An antibody binding this site on a putative pterin-4-alpha-carbinolamine dehydratase from Flavobacteriaceae faced a mixed chemical surface. Helices, strands and loops placed nonpolar side chains beside charged residues, amides and exposed backbone, so covering the former meant accommodating the latter. All structures and outcomes here were computed rather than measured, and every effect on binding should be read as a prediction.

Target sequence: MEKLTPSSIQERIQKLPGWTYNGNAIETQLKFKDFKEAFSVMTRIAFECEALNHHPDWKNVYNQLHIALNTHDVQGITDKDFALAHKIQDILSD

Starting antibody Fv: VH: EVQLVQSGAEVKKPGESLKISCKGSGYTFTSHFIGWVRQMPGKGLEWMGYIFPNDGFTRYSEKFKVQVTISADKSISTAYLQWSSLKASDTAMYYCARLDRGGGPFFYFDVWGQGTLVTVSS VL: DIVMTQTPLSLSVTPGQPASISCRSSQSSPLKKIEISPHWYLQKPGQSPQLLIYEDSNRASGVPDRFSGSGSGTDFTLKISRVEAEDVGVYYCMQSFGGLLTFGQGTKVEIK

Predicted structure:
């Protein structure tokens, strides 16, 4: 899996409402109604992470969840990062 | 100590091109995004877009993405806002501002330039 | 796009009195499960804007504690516990969900 260029990231991130590029990762900040909703969503995401063998750098504080995705092996962003981001977006749209 | 210094006021005619600048100092220029904000006379603030100078990643407001080009030259710690063909409706104050995230992913403008007044009149 | 609507658009305040500015988002986000955390700016007469509050309730460095932010869902508020003469200017809320930034239309605060 090869590291994506900035212009490729720019093009692809347009298809992911709520996601941003931070110079190192693609990331999203999520604020849920309550902790139960946040935890429920994290649980669903965790199953997708295991299925893809790709795991986020994420932080949950009460009803807030920050998710950052990059591919550590190439020190950049790859198709895997976008694949997981799209799975997360599907969960959030449900 | 962190400063953004913008180029001086411009008086232009419709159809002319223009490139205004924003020079950063007092911090590592490539470590932060630089955004551009328009303020039309007597009006509020409008975000136009931003750039990550380190790699040239840009993002634009949908309203502005075909009207302006945002660029940077990291070797001289400078960001640019550019029009290929100015309109009278481009008359406004233009601010550059540094984006920070405070440890989270929500961008906010923490340091602002002094503004560049652009006047476009026939 | 998330539209930020401020009320009131203009406010005249006697010095020492409290002021309250409302900012309402048109939606919580494009994703129904998430909410936003807006920021607040002050543009004093003849000056560039300056950050007051980031991420709903955090005061920027050097901002007096008479400024406070709060809110949830689509409804957010900036409060000034005691307005001083130096607080005159236009106040803007801004949301930054997904790295797409939208300002409110501004609230002009004047001394009566």
């Amino acid at each position: 899996m090869e590291k994506l260029t900035p212009s490729s990231i720019q093009e692809r991130i347009q298809k992911l409402p709520g996601w941003t590029y931070n110079g190192n990762a693609i990331e999203t900040q999520l604020k849920f109604k309550d902790f139960k909703e946040a935890f429920s969503v994290m649980t669903r995401i965790a199953f997708e992470c295991e299925a893809l063998n790709h795991h986020p750098d994420w932080k949950n504080v009460y009803n807030q969840l920050h998710i950052a995705l990059n591919t550590h092996d190439v020190q950049g962003i790859t198709d895997k990062d976008f694949a997981l981001a799209h799975k997360i977006q599907d969960i959030l749209s449900d | 100590e962190v400063q953004l210094v913008q180029s001086g006021a411009e008086v232009k005619k419709p159809g002319e091109s223009l490139k205004i600048s924003c020079k950063g100092s007092g911090y590592t220029f490539t470590s932060h995004f630089i955004g551009w904000v328009r303020q039309m006379p007597g009006k509020g603030l409008e975000w136009m877009g931003y750039i990550f100078p380190n790699d040239g990643f840009t993002r634009y407001s949908e309203k502005f993405k075909v009207q302006v080009t945002i660029s940077a030259d990291k070797s001289i710690s400078t960001a640019y806002l550019q029009w290929s063909s100015l309109k009278a409706s481009d008359t406004a104050m233009y601010y550059c501002a540094r984006l920070d995230r405070g440890g989270g992913p929500f961008f906010y403008f923490d340091v602002w330039g002094q503004g560049t007044l652009v006047t476009v009149s026939s | 796009d998330i539209v930020m609507t401020q009320t009131p658009l203009s406010l005249s305040v006697t010095p020492g009195q409290p002021a309250s500015i409302s900012c309402r988002s048109s939606q919580s986000s494009p994703l129904k499960k998430i909410e936003i955390s807006p920021h607040w700016y002050l543009q004093k007469p003849g000056q560039s804007p300056q950050l007051l509050i980031y991420e709903d309730s955090n005061r920027a460095s050097g901002v007096p504690d008479r400024f406070s932010g709060s809110g949830s869902g689509t409804d957010f508020t900036l409060k000034i516990s005691r307005v001083e003469a130096e607080d005159v200017g236009v106040y803007y809320c801004m949301q930054s969900f997904g790295g797409l930034l939208t300002f409110g239309q501004g609230t002009k605060v004047e001394i009566k």

Residues were numbered sequentially along each chain, not by an antibody scheme. Initially, heavy-chain CDR-H2 lay against target Pro6, Ile9, Gln10 and Tyr21, CDR-H3 covered target Glu27 to Gln29, and light-chain CDR-L1 met target Leu30 to Phe32 and Leu92. Each step was compared with the parent, the best design up to that point.

Step 1 combined heavy-chain R101Y with light-chain I34D and ranked far worse. In the parent, heavy-chain Arg101 formed a salt bridge with target Glu27, and light-chain Ile34 rested against target Leu30. The variant could not be placed reliably. Either removing the ion pair or bringing a carboxylate beside a leucine could have been responsible.

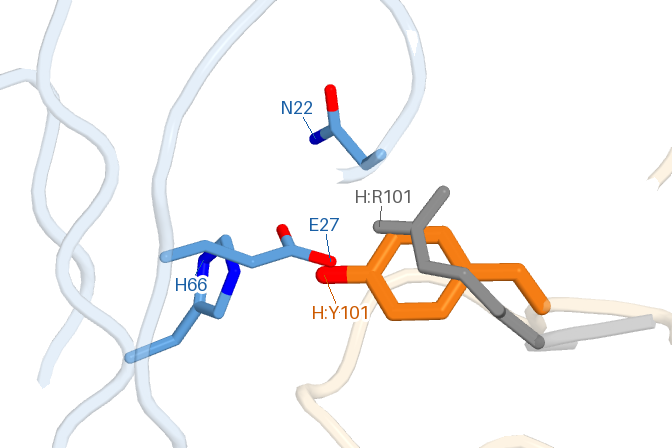
Heavy-chain R101Y, overlaid on the parent's pose, near target Asn22, Glu27 and His66, with the old side chain gray, the new one orange and target residues blue. Each close-up shows one of several predicted models, with close polar atoms joined by dashes; only those that persist from model to model count as bonds in the text.

Step 2, light-chain I34L, was strongly disfavored by the calculation. No dependable binding geometry emerged to show what became of the contact with target Leu30. Because leucine matches isoleucine in size and nonpolar character, the result suggested that the position of the side-chain branch mattered.

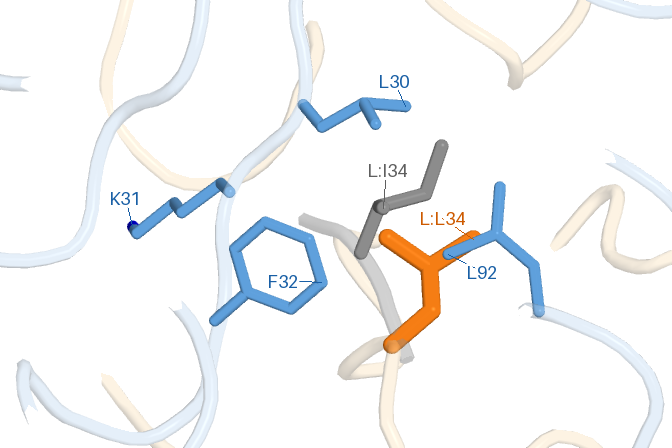
Light-chain I34L beside target Leu30, Lys31, Phe32 and Leu92.

In step 3, light-chain I34V and E35L together were expected to enhance affinity greatly, and both were carried forward. Val34, beta-branched like isoleucine, preserved the contact with target Leu30. Light-chain Glu35 had formed a backbone-to-backbone hydrogen bond with target Lys31, whereas Leu35 packed against that residue. Leucine plausibly suited the lysine's hydrocarbon stem, but neither mutation could be credited separately.

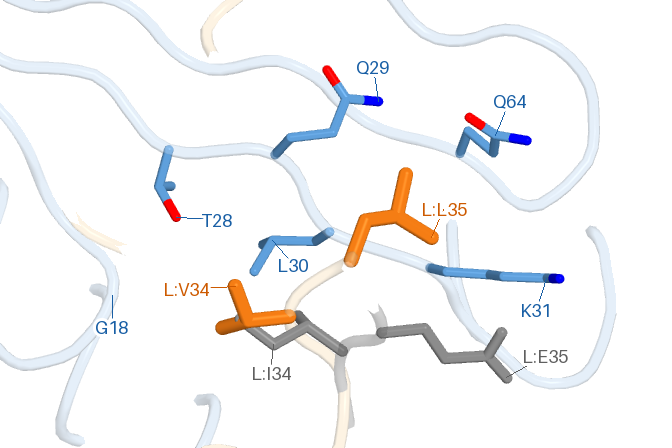
Light-chain I34V and E35L near target Gln29, Leu30 and Lys31, with the old binder overlaid on the new pose.

Heavy-chain F33M and light-chain P30K, paired in step 4, were predicted to destabilize the complex. Heavy-chain Phe33 had lain against target Tyr21 and Asn22, while methionine only grazed Tyr21. Light-chain position 30 exchanged packing on target Pro17 for a backbone hydrogen bond to target Ser93. New contacts elsewhere, including a salt bridge from light-chain Asp56 to target Lys31, apparently did not compensate for losing one or both rings.

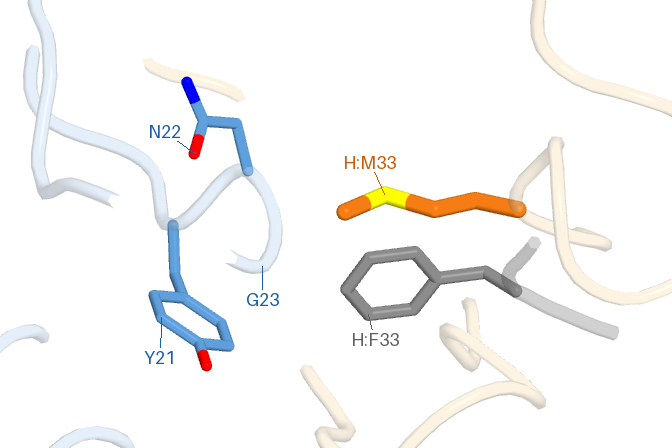
Heavy-chain F33M beside target Tyr21, Asn22 and Gly23.

Step 5 introduced heavy-chain F52V with light-chain G98L and was expected to reduce affinity sharply. The packing of heavy-chain Phe52 on target Gly23 dwindled to glancing contacts with valine. In CDR-L3, Gly98 had skimmed target Gly18 to Thr20; leucine reached target Pro17, while neighboring light-chain Phe97 lost its contact with target Gly18. Reduced aromatic coverage and crowding of CDR-L3 were both possible causes.

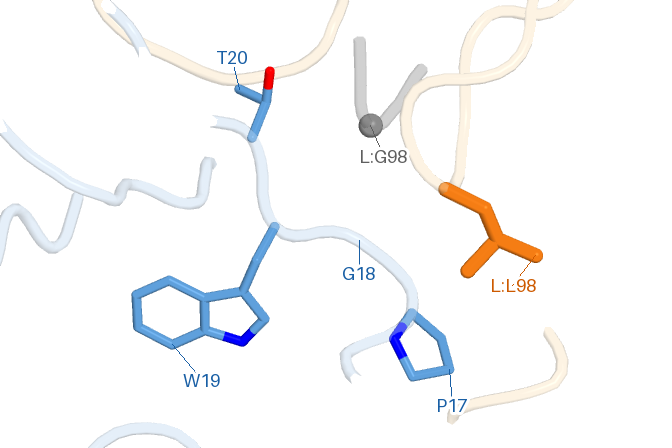
Light-chain G98L beside target Pro17, Gly18, Trp19 and Thr20.

Step 6 paired light-chain G98L with heavy-chain R59K, and the variant ranked worse. Heavy-chain Arg59 had lightly touched target Ile13, Gln14, Trp19 and Thr20, but lysine found no lasting partner. The antibody adopted a different pose, with light-chain Leu98 against target Leu92. Its recurrence cast suspicion on G98L, although the mutation was not isolated.

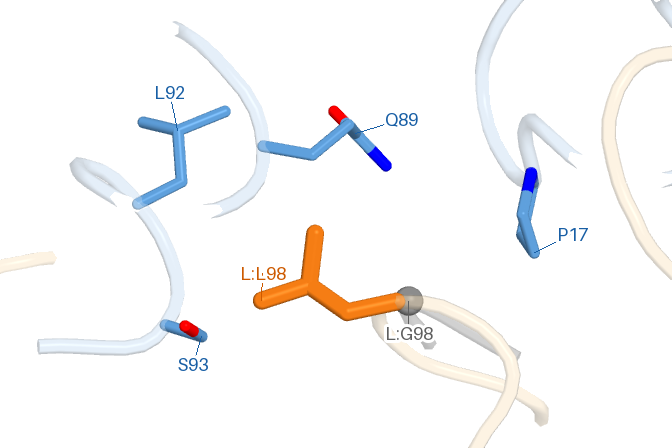
Light-chain G98L near target Pro17, Gln89, Leu92 and Ser93, with the old binder overlaid on the new pose.

The calculation disfavored heavy-chain F33Y in step 7. Phenylalanine's packing against target Tyr21 and Asn22 gave way to a hydrogen bond with the Tyr21 backbone. Although other residues gained contacts, the added hydroxyl may have shifted the ring or cost more to desolvate than the bond returned.

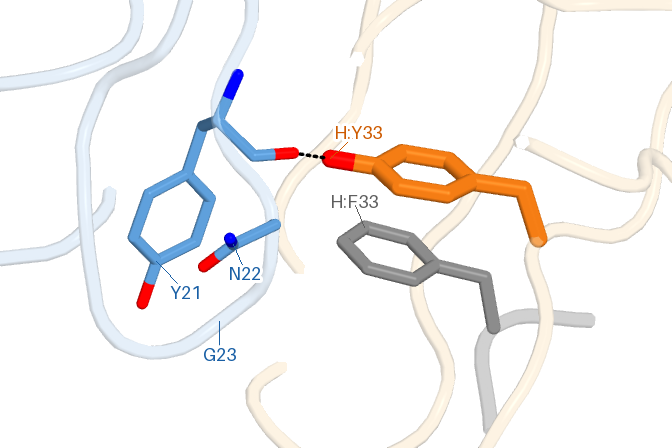
Heavy-chain F33Y beside target Tyr21, Asn22 and Gly23.

Step 8, light-chain L35Y, ranked about level with the parent and was not retained. Where leucine had contacted target Lys31, tyrosine spread across target Lys31, Phe32 and Lys33 and restored the backbone hydrogen bond. Light-chain Asp56 also gained a salt bridge to target Lys31. The contacts did not explain why this richer interface brought no advantage.

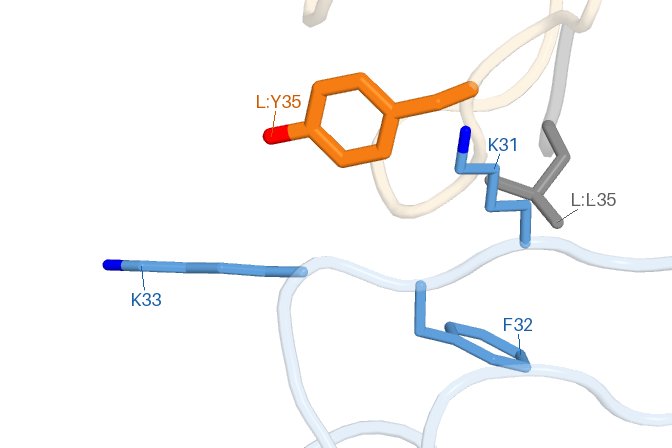
Light-chain L35Y near target Lys31, Phe32 and Lys33, with the old binder overlaid on the new pose.

In step 9, heavy-chain F57N was expected to reduce affinity. The phenyl ring had bridged Pro6, Ile9 and Gln10 on a target helix and Tyr21 on a target loop; asparagine kept only Tyr21. Nearby heavy-chain Asp55 also lost its contacts with target Pro6 and Tyr21. Despite gains elsewhere, a small polar amide seemed unable to fill this largely nonpolar junction.

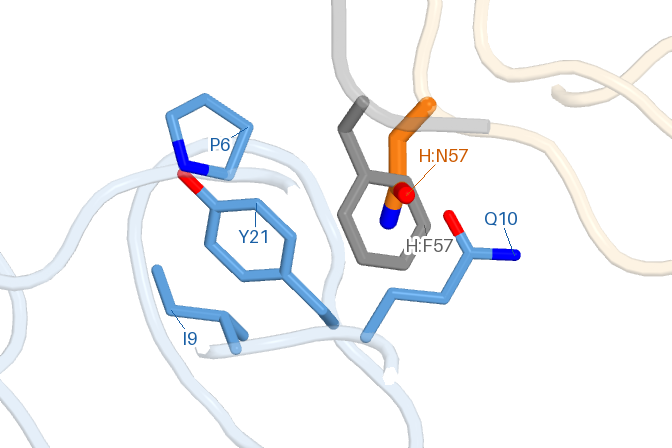
Heavy-chain F57N among target Pro6, Ile9, Gln10 and Tyr21.

Light-chain G99A, in step 10, was predicted to destabilize the complex severely. Glycine had only brushed target Thr20, and the alanine variant yielded no trustworthy pose. So slight a contact did not account for the effect. CDR-L3 may have lacked room for a methyl group or needed backbone angles that favor glycine.

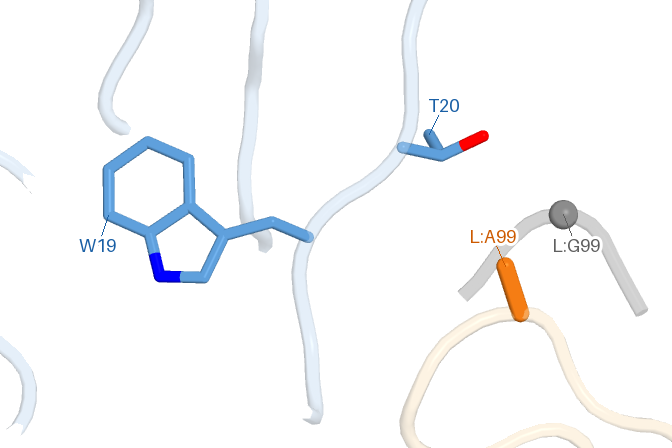
Light-chain G99A beside target Trp19 and Thr20.

Step 11, light-chain L31N, was favored by the calculation and supplied the new parent. Leucine had packed against target Gln89 and Leu92, whereas asparagine made no persistent contact, so the contacts did not explain the gain. A polar residue may have better suited an exposed position in CDR-L1.

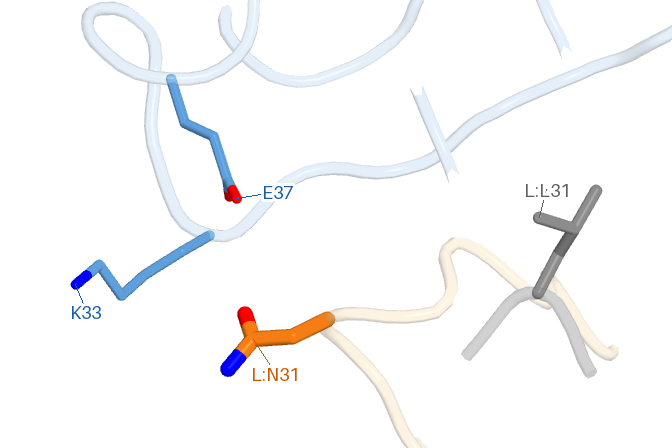
Light-chain L31N near target Lys33 and Glu37, with the old binder overlaid on the new pose.

Light-chain N31S left predicted affinity essentially unchanged in step 12, and Asn31 stayed. Neither residue engaged the target consistently. This fitted a position that accepted small polar side chains without needing the amide itself.

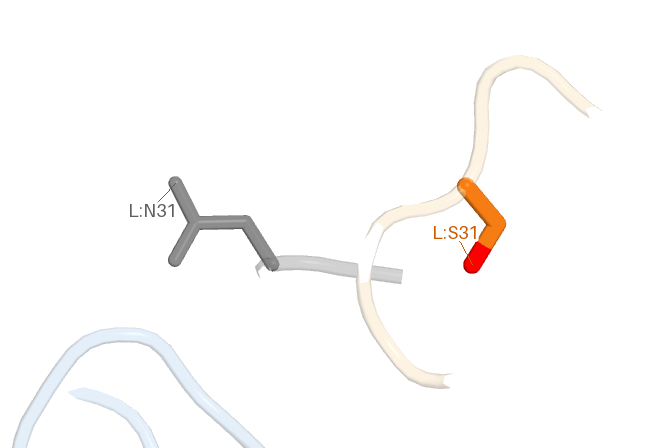
Light-chain N31S, with the old binder overlaid on the new pose and no target residue close enough to be drawn.

Step 13, light-chain F97Y, ranked about the same as the parent and was set aside. Both rings lay against target Gly18, suggesting that the hydroxyl was tolerated but added little. Elsewhere, heavy-chain Pro105 traded target His66 for Thr28, and heavy-chain Arg59 lost a hydrogen bond to the backbone of target Trp19.

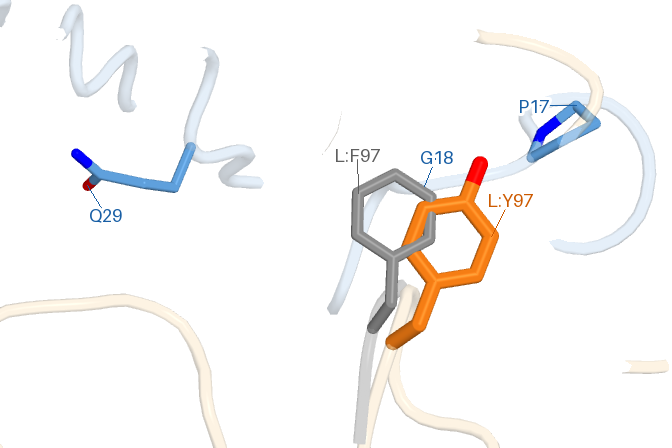
Light-chain F97Y beside target Pro17, Gly18 and Gln29.

Heavy-chain G56M with light-chain G98R, in step 14, ranked far worse. Heavy-chain Gly56 had grazed target Pro6, while methionine held no stable contact. Light-chain Gly98 had made a backbone hydrogen bond to target Thr20; in an altered pose, arginine instead lay against target Leu92 and bonded to its backbone. Either glycine might have been needed for loop shape or close approach.

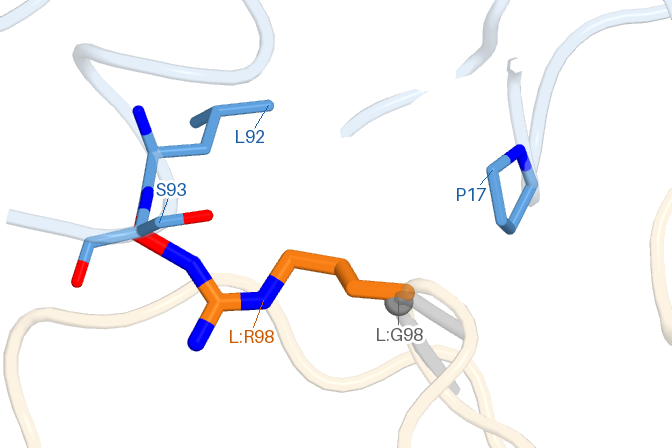
Light-chain G98R near target Pro17, Leu92 and Ser93, with the old binder overlaid on the new pose.

In step 15, heavy-chain D55N was expected to reduce affinity substantially. Both residues packed against target Pro6 and hydrogen-bonded to target Tyr21, and the only contact lost was between heavy-chain Pro105 and target His66. These contacts explained little of so large an effect. A carboxylate may have accepted a stronger hydrogen bond or better organized CDR-H2.

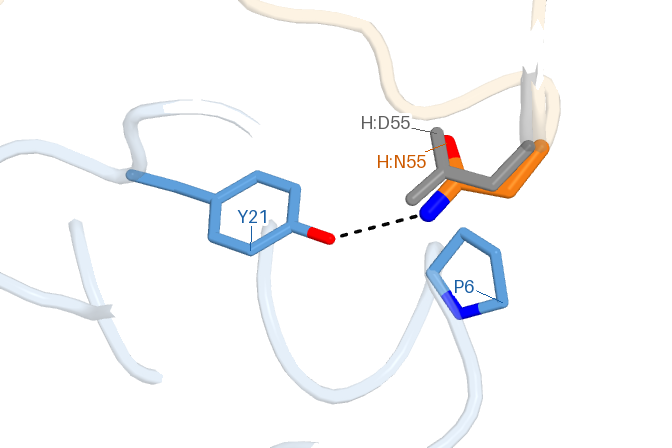
Heavy-chain D55N beside target Pro6 and Tyr21.

Step 16, light-chain K33Y, was predicted to stabilize the complex and was kept. Lysine had contacted target Leu30 and Phe32 and formed a salt bridge with target Glu37. Tyrosine gave up that ion pair but packed against target Leu30, Lys31, Phe32, Glu37 and Leu92, adding a backbone-to-backbone hydrogen bond with Lys31. Heavy-chain Phe57 also reached target Ile13. Broader coverage and backbone pairing probably outweighed the lost charge interaction.

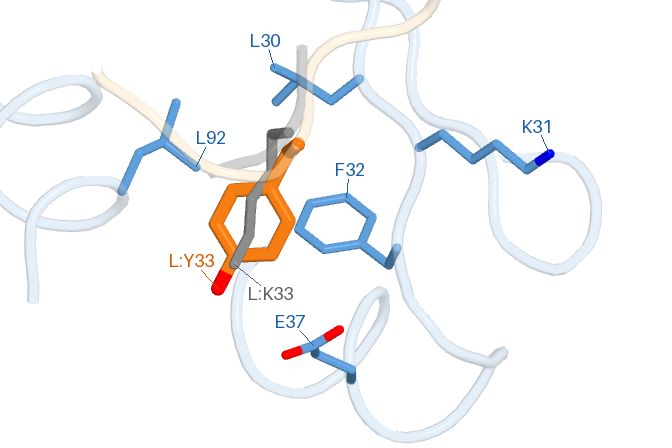
Light-chain K33Y among target Leu30, Lys31, Phe32, Glu37 and Leu92.

The best design carried light-chain L31N, K33Y, I34V and E35L with an unchanged heavy chain, and ranked far better than the start. Its interface was modeled with confidence. In that model light-chain Asn31 did contact target Leu92, while light-chain Val34 was no longer among the main contacts.

Final sequence: VH: EVQLVQSGAEVKKPGESLKISCKGSGYTFTSHFIGWVRQMPGKGLEWMGYIFPNDGFTRYSEKFKVQVTISADKSISTAYLQWSSLKASDTAMYYCARLDRGGGPFFYFDVWGQGTLVTVSS VL: DIVMTQTPLSLSVTPGQPASISCRSSQSSPNKYVLISPHWYLQKPGQSPQLLIYEDSNRASGVPDRFSGSGSGTDFTLKISRVEAEDVGVYYCMQSFGGLLTFGQGTKVEIK

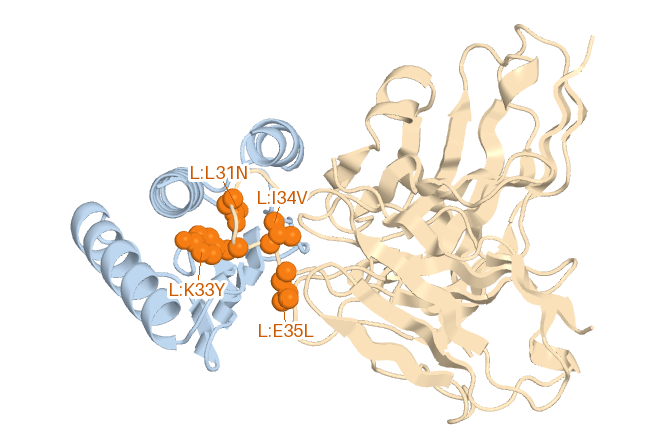
The final complex, with the target pale blue, the antibody pale orange and side chains differing from the start shown as orange spheres.

Overall, the predictions favored phenylalanine at heavy-chain positions 33 and 57, around target Tyr21 and the adjacent helix, and aspartate at heavy-chain 55 to hydrogen-bond with that tyrosine. Other heavy-chain contacts were retained without being tested singly: Phe52 on target Gly23, Thr58 with target Gln10, Arg59 with target Trp19, Arg101 with target Glu27, and Pro105 and Phe106 on target Gln29. In the light chain, the predictions favored tyrosine at 33 over the target's Leu30, Phe32 and Leu92 patch, a small polar residue at 31, and valine at 34 together with leucine or tyrosine at 35 against target Lys31. Either phenylalanine or tyrosine served at light-chain 97 over target Gly18. The calculations argued against neutralizing heavy-chain Asp55, adding a hydroxyl to heavy-chain Phe33, replacing heavy-chain Phe57 with a small amide, placing leucine at light-chain 34, or enlarging light-chain Gly99. They also favored keeping light-chain Gly98, although that evidence came only from paired mutations.